Designing a minibinder against an AGE family epimerase/isomerase

The surface covered by the binder is made of helices and loops, where tryptophans, phenylalanines and leucines lie among charged side chains. It belongs to an AGE family epimerase/isomerase from the Rhizobium/Agrobacterium group. The binder is a 70-residue miniprotein with one helix and four strands.

Target sequence: GWQGPWKDALLHGLSWFEKVYRLENGLYGNLADQTGRLIDPSFDLYNQAFALFAAAQAAASLPERRDEMRGRALDILAILERDYKHPVAGFEEANPPRTPLCSNPHMHLFEAMLAWEVQDPDGPWSALADEIADLALNRFIDGGNGGLREFFAHDWTPHDSDRGRIMEPGHQFEWAWLLVRWGSLRGNDEAIGKAKRLFEIGEAYGICPRRKVAVMSLYDDFSVHDGLARLWPQTEWLKASVRLASVTGGEERQRYLASGLSAIGALQPFLDTPVKGLWFDKWPADRPMLDEPAPASTFYHIVCAIYE

Starting binder sequence: SKLLLKIVEVLSFFMNMFGAKDPDSDLFVKIEDKGDDVYLYLKVIKKFGQEHKATAIINKKTLEVESKLD

The predicted pose of the binder on its target:
């Protein structure tokens, strides 16, 4: 159950985000200074997706504030639908429209829509989740190789530059995790099948064989584009492994459980360093993280600065 | 391992809130086992030096989460 003032502090902390970043029109800005004053009020689709998701989480945690959070979410949605709706499906990155269009903000919109579907099943959320799922299954995921792209032309075809070739292992895992959730809710075996292929791509091509961690990006021929490793893709690898295990059986389930153990191994270097209180987020391809002394003269910046 | 998955879910929430996935952002994480609870400390430094900090407390038995922006 709910446990006293820390839950209130969580919701007040999320409310601080609302106070600092929420614009008069109901959308959310991008950048605040150290005092919490908003510096950059410009539109960013990702930030609106997160605001929608955070409101859903707040509604779930404090049901007495559900109507307030729903109102805020519907205000955001109304503006997105009025001013940023893509003529085919999904949402624009700007008004007037600009390219590239991006799958990543839609991933977070998708998660937010699924969360709101639970909190407000009579609202517009299920239809939007289905629209985004369809966009992912038919446009974001490449029909030839099954991998999910990051950047698109305005008609939702891959962007014409090298950017259109980018596939991120972390996002393969994250979209796999979401598509299994949606597919299970809808009884959609195609979505689950495509999620398994995304996971396969992330694991077969996105894991550095030496470091045993997911790298930041691949090209669409699955060669490595950016061999840097960060903490967050490893978290998505674990989440996807467990989710896929939960919807499979027999040997297939055992393979996903083994994948989960590998993901735990990949997390450990980032979370359990030899120097207590120091945590590494970034691991360049040419360096062993666990063998490094305290950062001094490497290309890898001291990103594990003192916490408090 | 249900605890680990919860820790990962809480990390994901704050990483998304603070934009930790941006290439120009730096992420700092500390995890402390304090008996009945696990304390998770997260700090993100944005490209112009802005800091965002959070503390989360995860109960080991119930998996209930409390958090605070610092």

All structures and outcomes here come from a computer model and its scoring of the interface, with nothing measured at the bench. Each mutant is built from and compared with the current lead, the best design so far, which at first is the starting binder.

What happens when the binder takes Lys21Ile and Leu69Pro? The predicted effect is strongly negative. In the loop after the helix, Lys21 forms salt bridges with target Glu174 and Glu236, lies against Trp232 and shares a backbone hydrogen bond with Arg230. On the fourth strand, Leu69 touches target Trp16. The mutant cannot be placed reliably, which could reflect the lost charge, a strand disrupted by proline, or both.

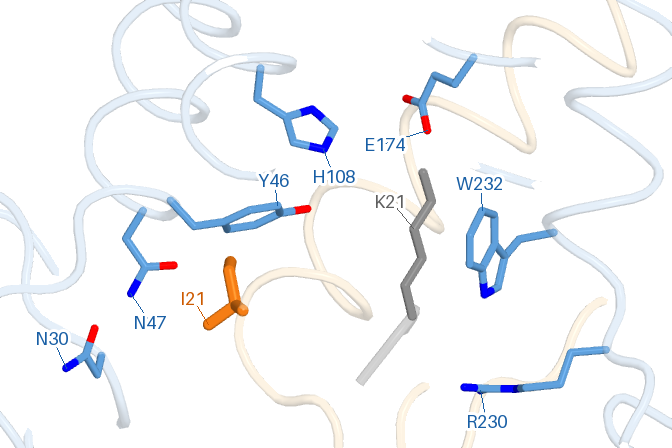
Lys21Ile is overlaid on the earlier pose, with the old side chain gray, the new one orange and target residues, including Glu174, Arg230 and Trp232, blue. Here and below, any dashes link polar atoms that lie close in one sampled model; some don't hold up in repeat predictions, and the text doesn't count them.

How does Val8Leu fare with Lys21His? This mutant is far inferior by the score and has no dependable position on the target. Val8, in the helix, rests against target Thr235 and Lys239, where leucine may be too large. Histidine is shorter than lysine and mostly neutral, so it probably cannot replace the salt bridges.

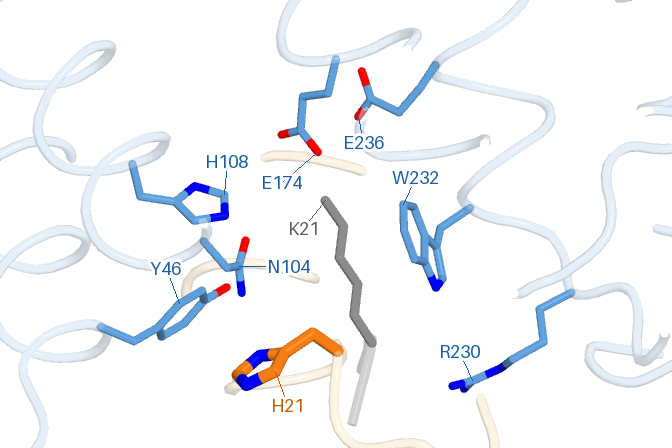
Lys21His is overlaid on the earlier pose near target Glu174, Trp232 and Glu236.

What if Lys21His comes with Ser67Ile instead? Again the predicted effect is strongly negative, and the placement is uncertain. Ser67, on the fourth strand, only grazes target Trp6 and Ala9. Losing the lysine is therefore the likelier cause, though neither swap is tested alone.

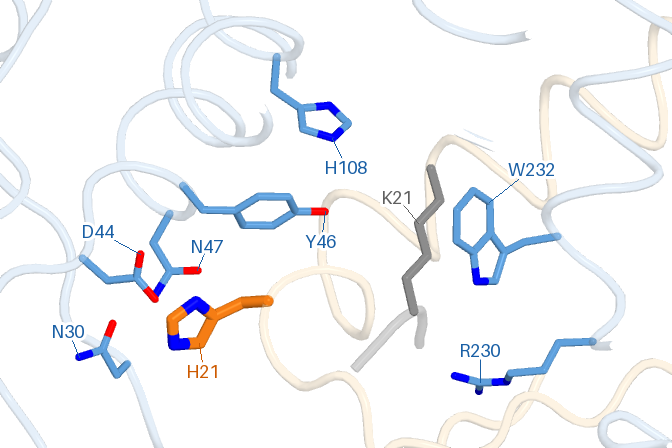
Lys21His is overlaid on the earlier pose beside target Tyr46, Arg230 and Trp232.

What do Ala20Gln and Gly49Arg do together? They leave the design far inferior by the score, without a trustworthy complex. Both original residues take part in backbone hydrogen bonds, Ala20 in the loop with target Arg230 and Gly49 on the third strand with target Gln34. Long side chains may prevent such a close approach.

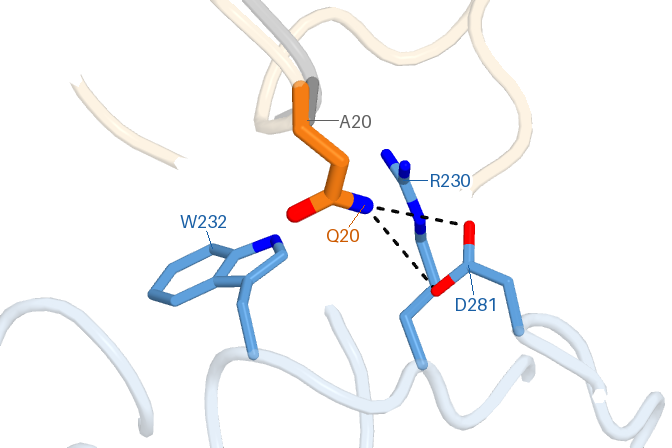
Ala20Gln is shown with target Arg230, Trp232 and Asp281.

How does the binder respond to Phe28Glu and Ile57Ala? The predicted effect is large and negative, and no clear binding arrangement emerges. These residues, on the first and third strands, have no consistent target contact, so the contacts do not explain it. Removing their hydrophobic bulk may unsettle the binder's own fold.

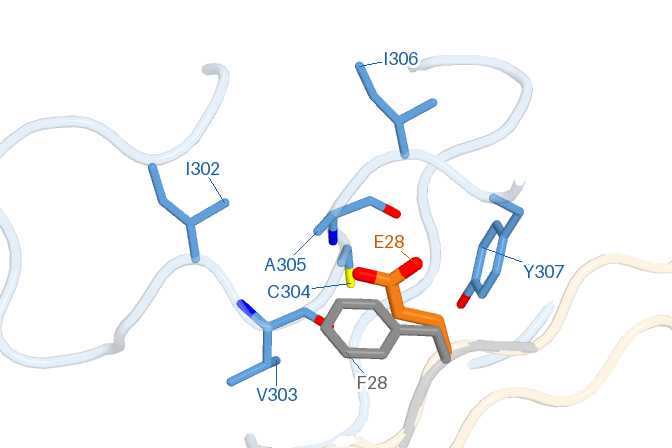
Phe28Glu is overlaid on the earlier pose near target Ile302, Ile306 and Tyr307.

What comes of Leu4Gln with Val29Ala? By the score, the mutant is far inferior, and the model cannot settle where it sits. Leu4, in the helix, nestles against target Leu238 and Ile264. Val29, on the first strand, meets target Leu271 and has a backbone hydrogen bond to Trp279. Polar glutamine and small alanine would plausibly cover these oily surfaces less well.

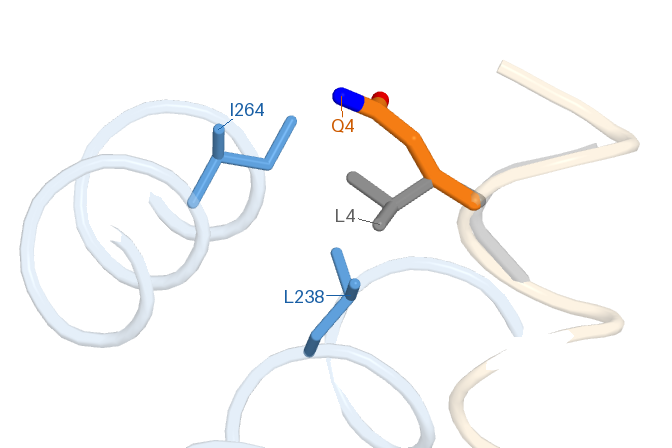
Leu4Gln is overlaid on the earlier pose beside target Leu238 and Ile264.

What about Ala20Leu and Phe28Leu? Their predicted effect is strongly negative, with no reliable placement. Leucine at 20 may crowd the backbone bond to target Arg230, as glutamine might. Position 28 stays hydrophobic but loses an aromatic ring that the fold may need.

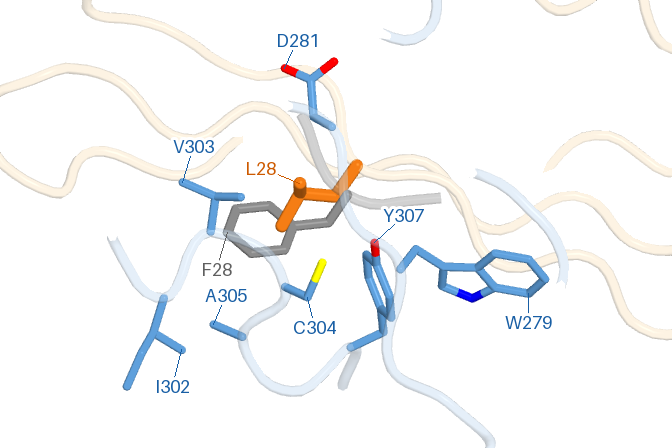
Phe28Leu is overlaid on the earlier pose near target Trp279, Asp281 and Ile302.

How do Gln50Ile and Leu69Val compare with the start? This mutant is superior by the score and becomes the current lead, carrying both swaps forward. On the third strand, Gln50 lies along target Leu31, Ala32 and Asp33, and isoleucine keeps those contacts while adding Gln34. Val69 still touches target Trp16. Both new residues branch near the backbone, a shape that favors strands and may steady the sheet. Elsewhere, binder Met17, Phe28 and Lys46 gain contacts with target Phe17, Phe280 and Leu31 respectively, while binder Lys30 leaves target Trp279.

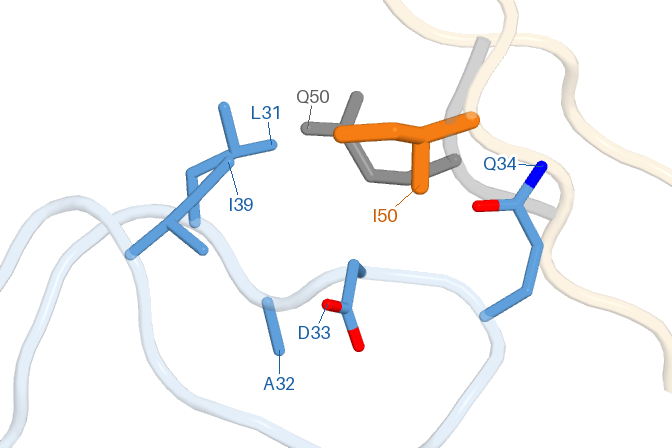
Gln50Ile is shown with target Leu31, Ala32, Asp33 and Gln34.

What do Lys21His and Val29Ile do in this background? The predicted effect is strongly negative, and the complex becomes uncertain. In the current lead, Lys21 pairs with target Glu174 and Val29 touches target Leu271. Isoleucine is a modest enlargement, so suspicion again falls on the missing charge.

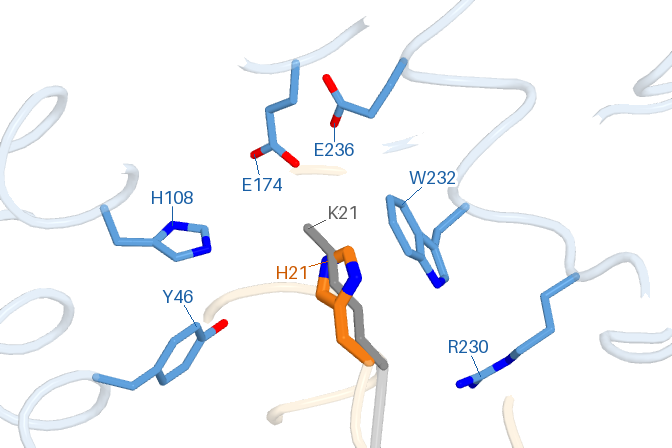
Lys21His is shown among target Glu174, Arg230, Trp232 and Glu236.

What follows from Leu4Ile and Ile31Leu? The predicted effect is positive, and both swaps join the current lead. Binder position 4 keeps target Leu238 and trades Ile264 for Ile306. Binder position 31, on the first strand, keeps target Leu271 and adds Thr298, while binder Leu11 gains target Leu231. Size and hydrophobic character are preserved, suggesting a better match of shape.

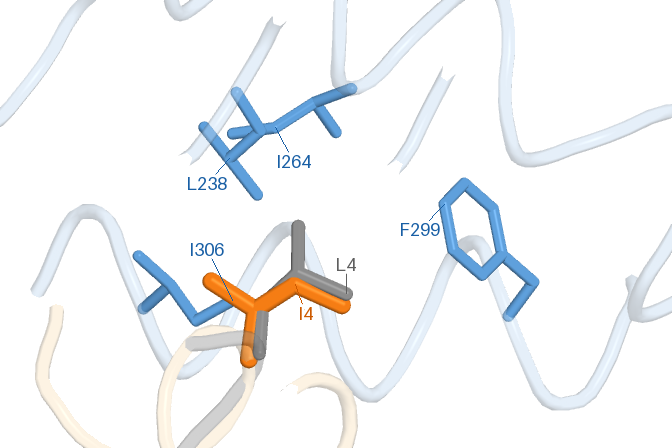
Leu4Ile is shown with target Leu238, Ile264 and Ile306.

How does Phe13Tyr perform alongside Lys21Tyr? The pair is far inferior by the score and yields no convincing complex. Phe13, in the helix, sits against target Leu10 and Phe50, where an added hydroxyl may lack a partner. Tyrosine at 21 cannot form lysine's salt bridges to target Glu174 and Glu236.

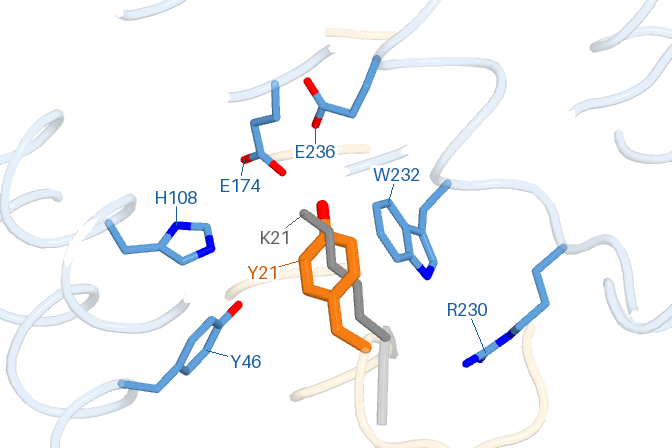
Lys21Tyr is overlaid on the earlier pose near target Glu174, Trp232 and Glu236.

What is the result of Ser12Thr with Asp33Leu? The mutant is about level by the score, so neither swap is kept. In the helix, Ser12 brushes target Thr235, and threonine adds only a faint touch on Lys239. At binder position 33, on the first strand, leucine turns a glancing contact with target Thr298 and His301 into real packing, yet the pair shows no net benefit.

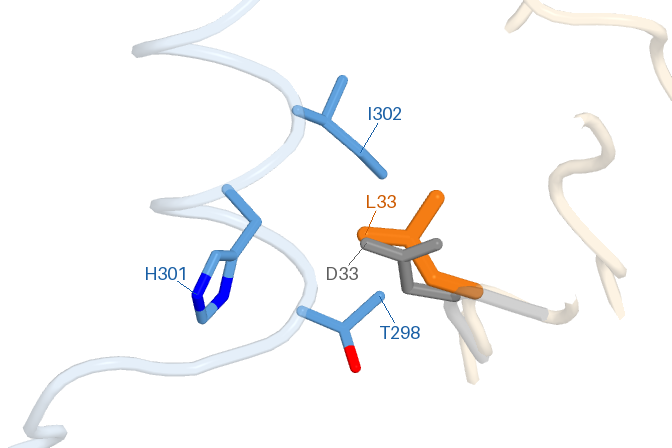
Binder Asp33Leu is shown with target Thr298, His301 and Ile302.

Where do Val38Thr and Ile50Asn take the design? The predicted effect is strongly negative, leaving the binder's position in doubt. Val38, on the second strand, touches target Ile302, and Ile50 covers the target loop from Leu31 to Gln34. Both swaps put polar groups where hydrocarbon made the contact, which may weaken the packing.

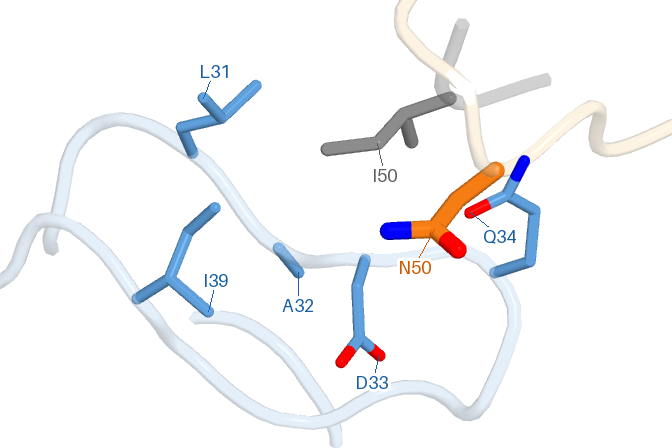
Ile50Asn is overlaid on the earlier pose beside target Leu31, Ala32, Asp33 and Gln34.

And what of Val10Phe with Ile50Tyr? This mutant is far inferior by the score. Val10, in the helix, skims target Trp6, while phenylalanine finds no lasting contact. Of isoleucine's target partners, Tyr50 keeps only Gln34, suggesting that the ring fits this loop poorly. Binder Gly49 and Leu27 lose backbone hydrogen bonds to target Gln34 and Asp281 respectively, and binder Leu31 leaves target Leu271, although binder Ser1 gains target Ile306.

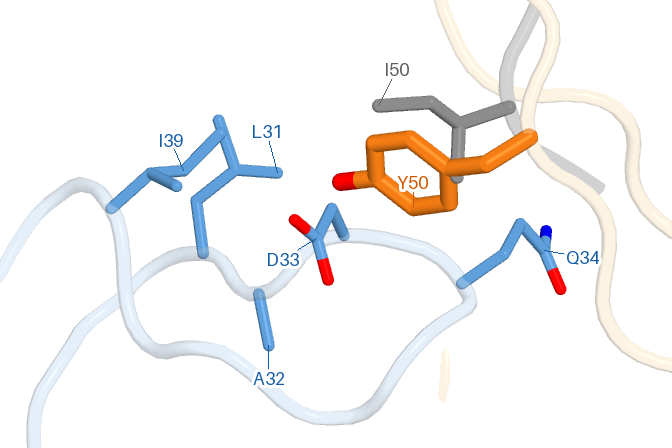
Ile50Tyr is shown with target Leu31, Ala32, Asp33 and Gln34.

How do Met17Gln and Glu66Met turn out? Their predicted effect is large and negative, with no secure placement. Met17, late in the helix, sits among target Gly13, Trp16, Phe17 and Phe50, an aromatic patch that probably suits methionine better than a polar amide. Glu66, on the fourth strand, touches target Pro5, and its replacement may also contribute.

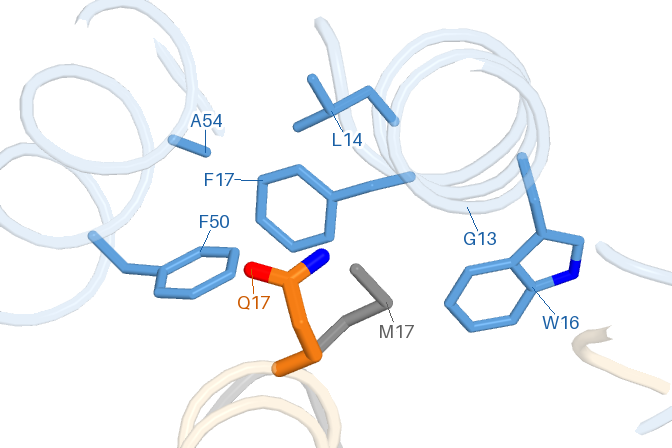
Met17Gln is overlaid on the earlier pose among target Gly13, Trp16, Phe17 and Phe50.

What happens with Phe28Met and Lys46Met? The mutant is far inferior by the score and cannot be positioned with confidence. In the current lead, Phe28 meets target Phe280, and Lys46, on the second strand, meets target Leu31. Every replacement of Phe28 has accompanied a large drop, hinting that its ring matters, though a second swap is always present.

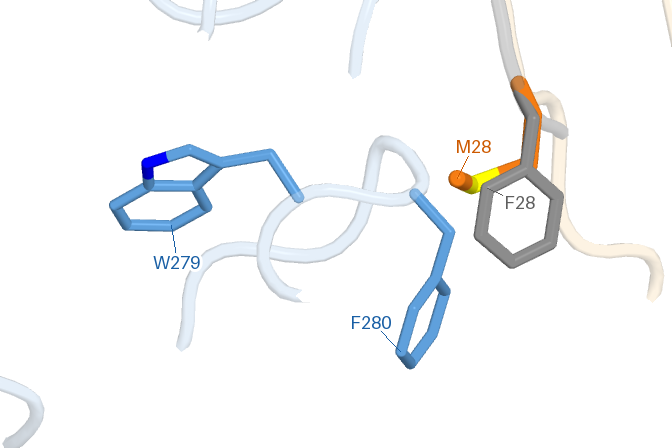
Phe28Met is overlaid on the earlier pose near target Trp279 and Phe280.

What do Lys2Met and Asn16Asp bring? The predicted effect is positive, and this mutant becomes the current lead. Both positions lie in the helix. Position 2 has no consistent target contact before or after, and Asp16, like asparagine, hydrogen-bonds to target Tyr46 and rests on Phe50. The unchanged contacts do not explain the gain, though a charged carboxylate may accept that hydrogen bond more strongly.

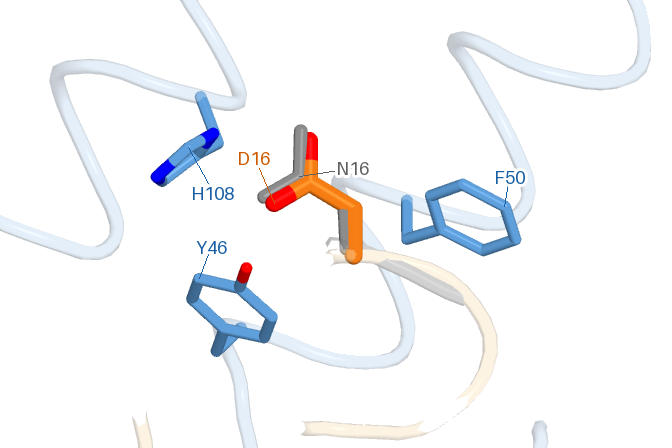
Asn16Asp is shown with target Tyr46, Phe50 and His108.

The best design overall carries Lys2Met, Leu4Ile, Asn16Asp, Ile31Leu, Gln50Ile and Leu69Val. It is far superior to the start by the score, and its interface is predicted with confidence.

Final binder sequence: SMLILKIVEVLSFFMDMFGAKDPDSDLFVKLEDKGDDVYLYLKVIKKFGIEHKATAIINKKTLEVESKVD

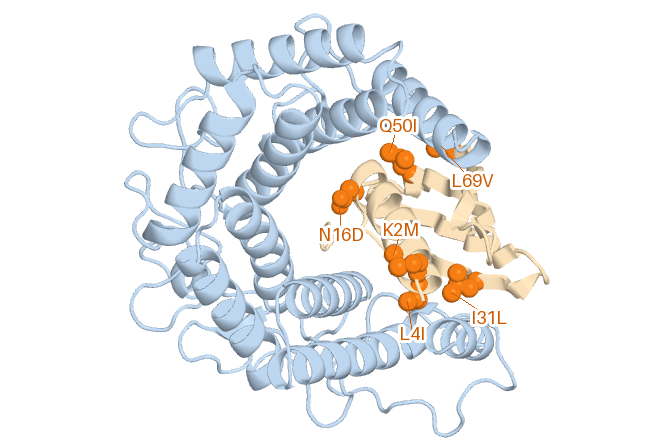
The whole final complex shows the target in pale blue and the binder in pale orange, with side chains that differ from the start as orange spheres.

What, then, does this target want from a binder? Since the swaps come in pairs, single-position preferences are inferences. The predictions favor a helix with a hydrophobic face: isoleucine at 4 against target Leu238 and Ile306, valine at 8, and phenylalanine at 13 and methionine at 17 around target Phe50, with aspartate at 16 bonding to target Tyr46. In the loop, they favor a small residue at 20 near target Arg230 and lysine at 21 to reach target Glu174 and Glu236. On the strands, they favor phenylalanine at 28, aliphatic side chains at 29, 31 and 38, glycine at 49, isoleucine at 50 along target Leu31 to Gln34, and valine at 69 against target Trp16. They argue against removing the charge at 21, making hydrophobic contacts polar, enlarging 20 or 49, or placing an aromatic ring at 50 or proline at 69.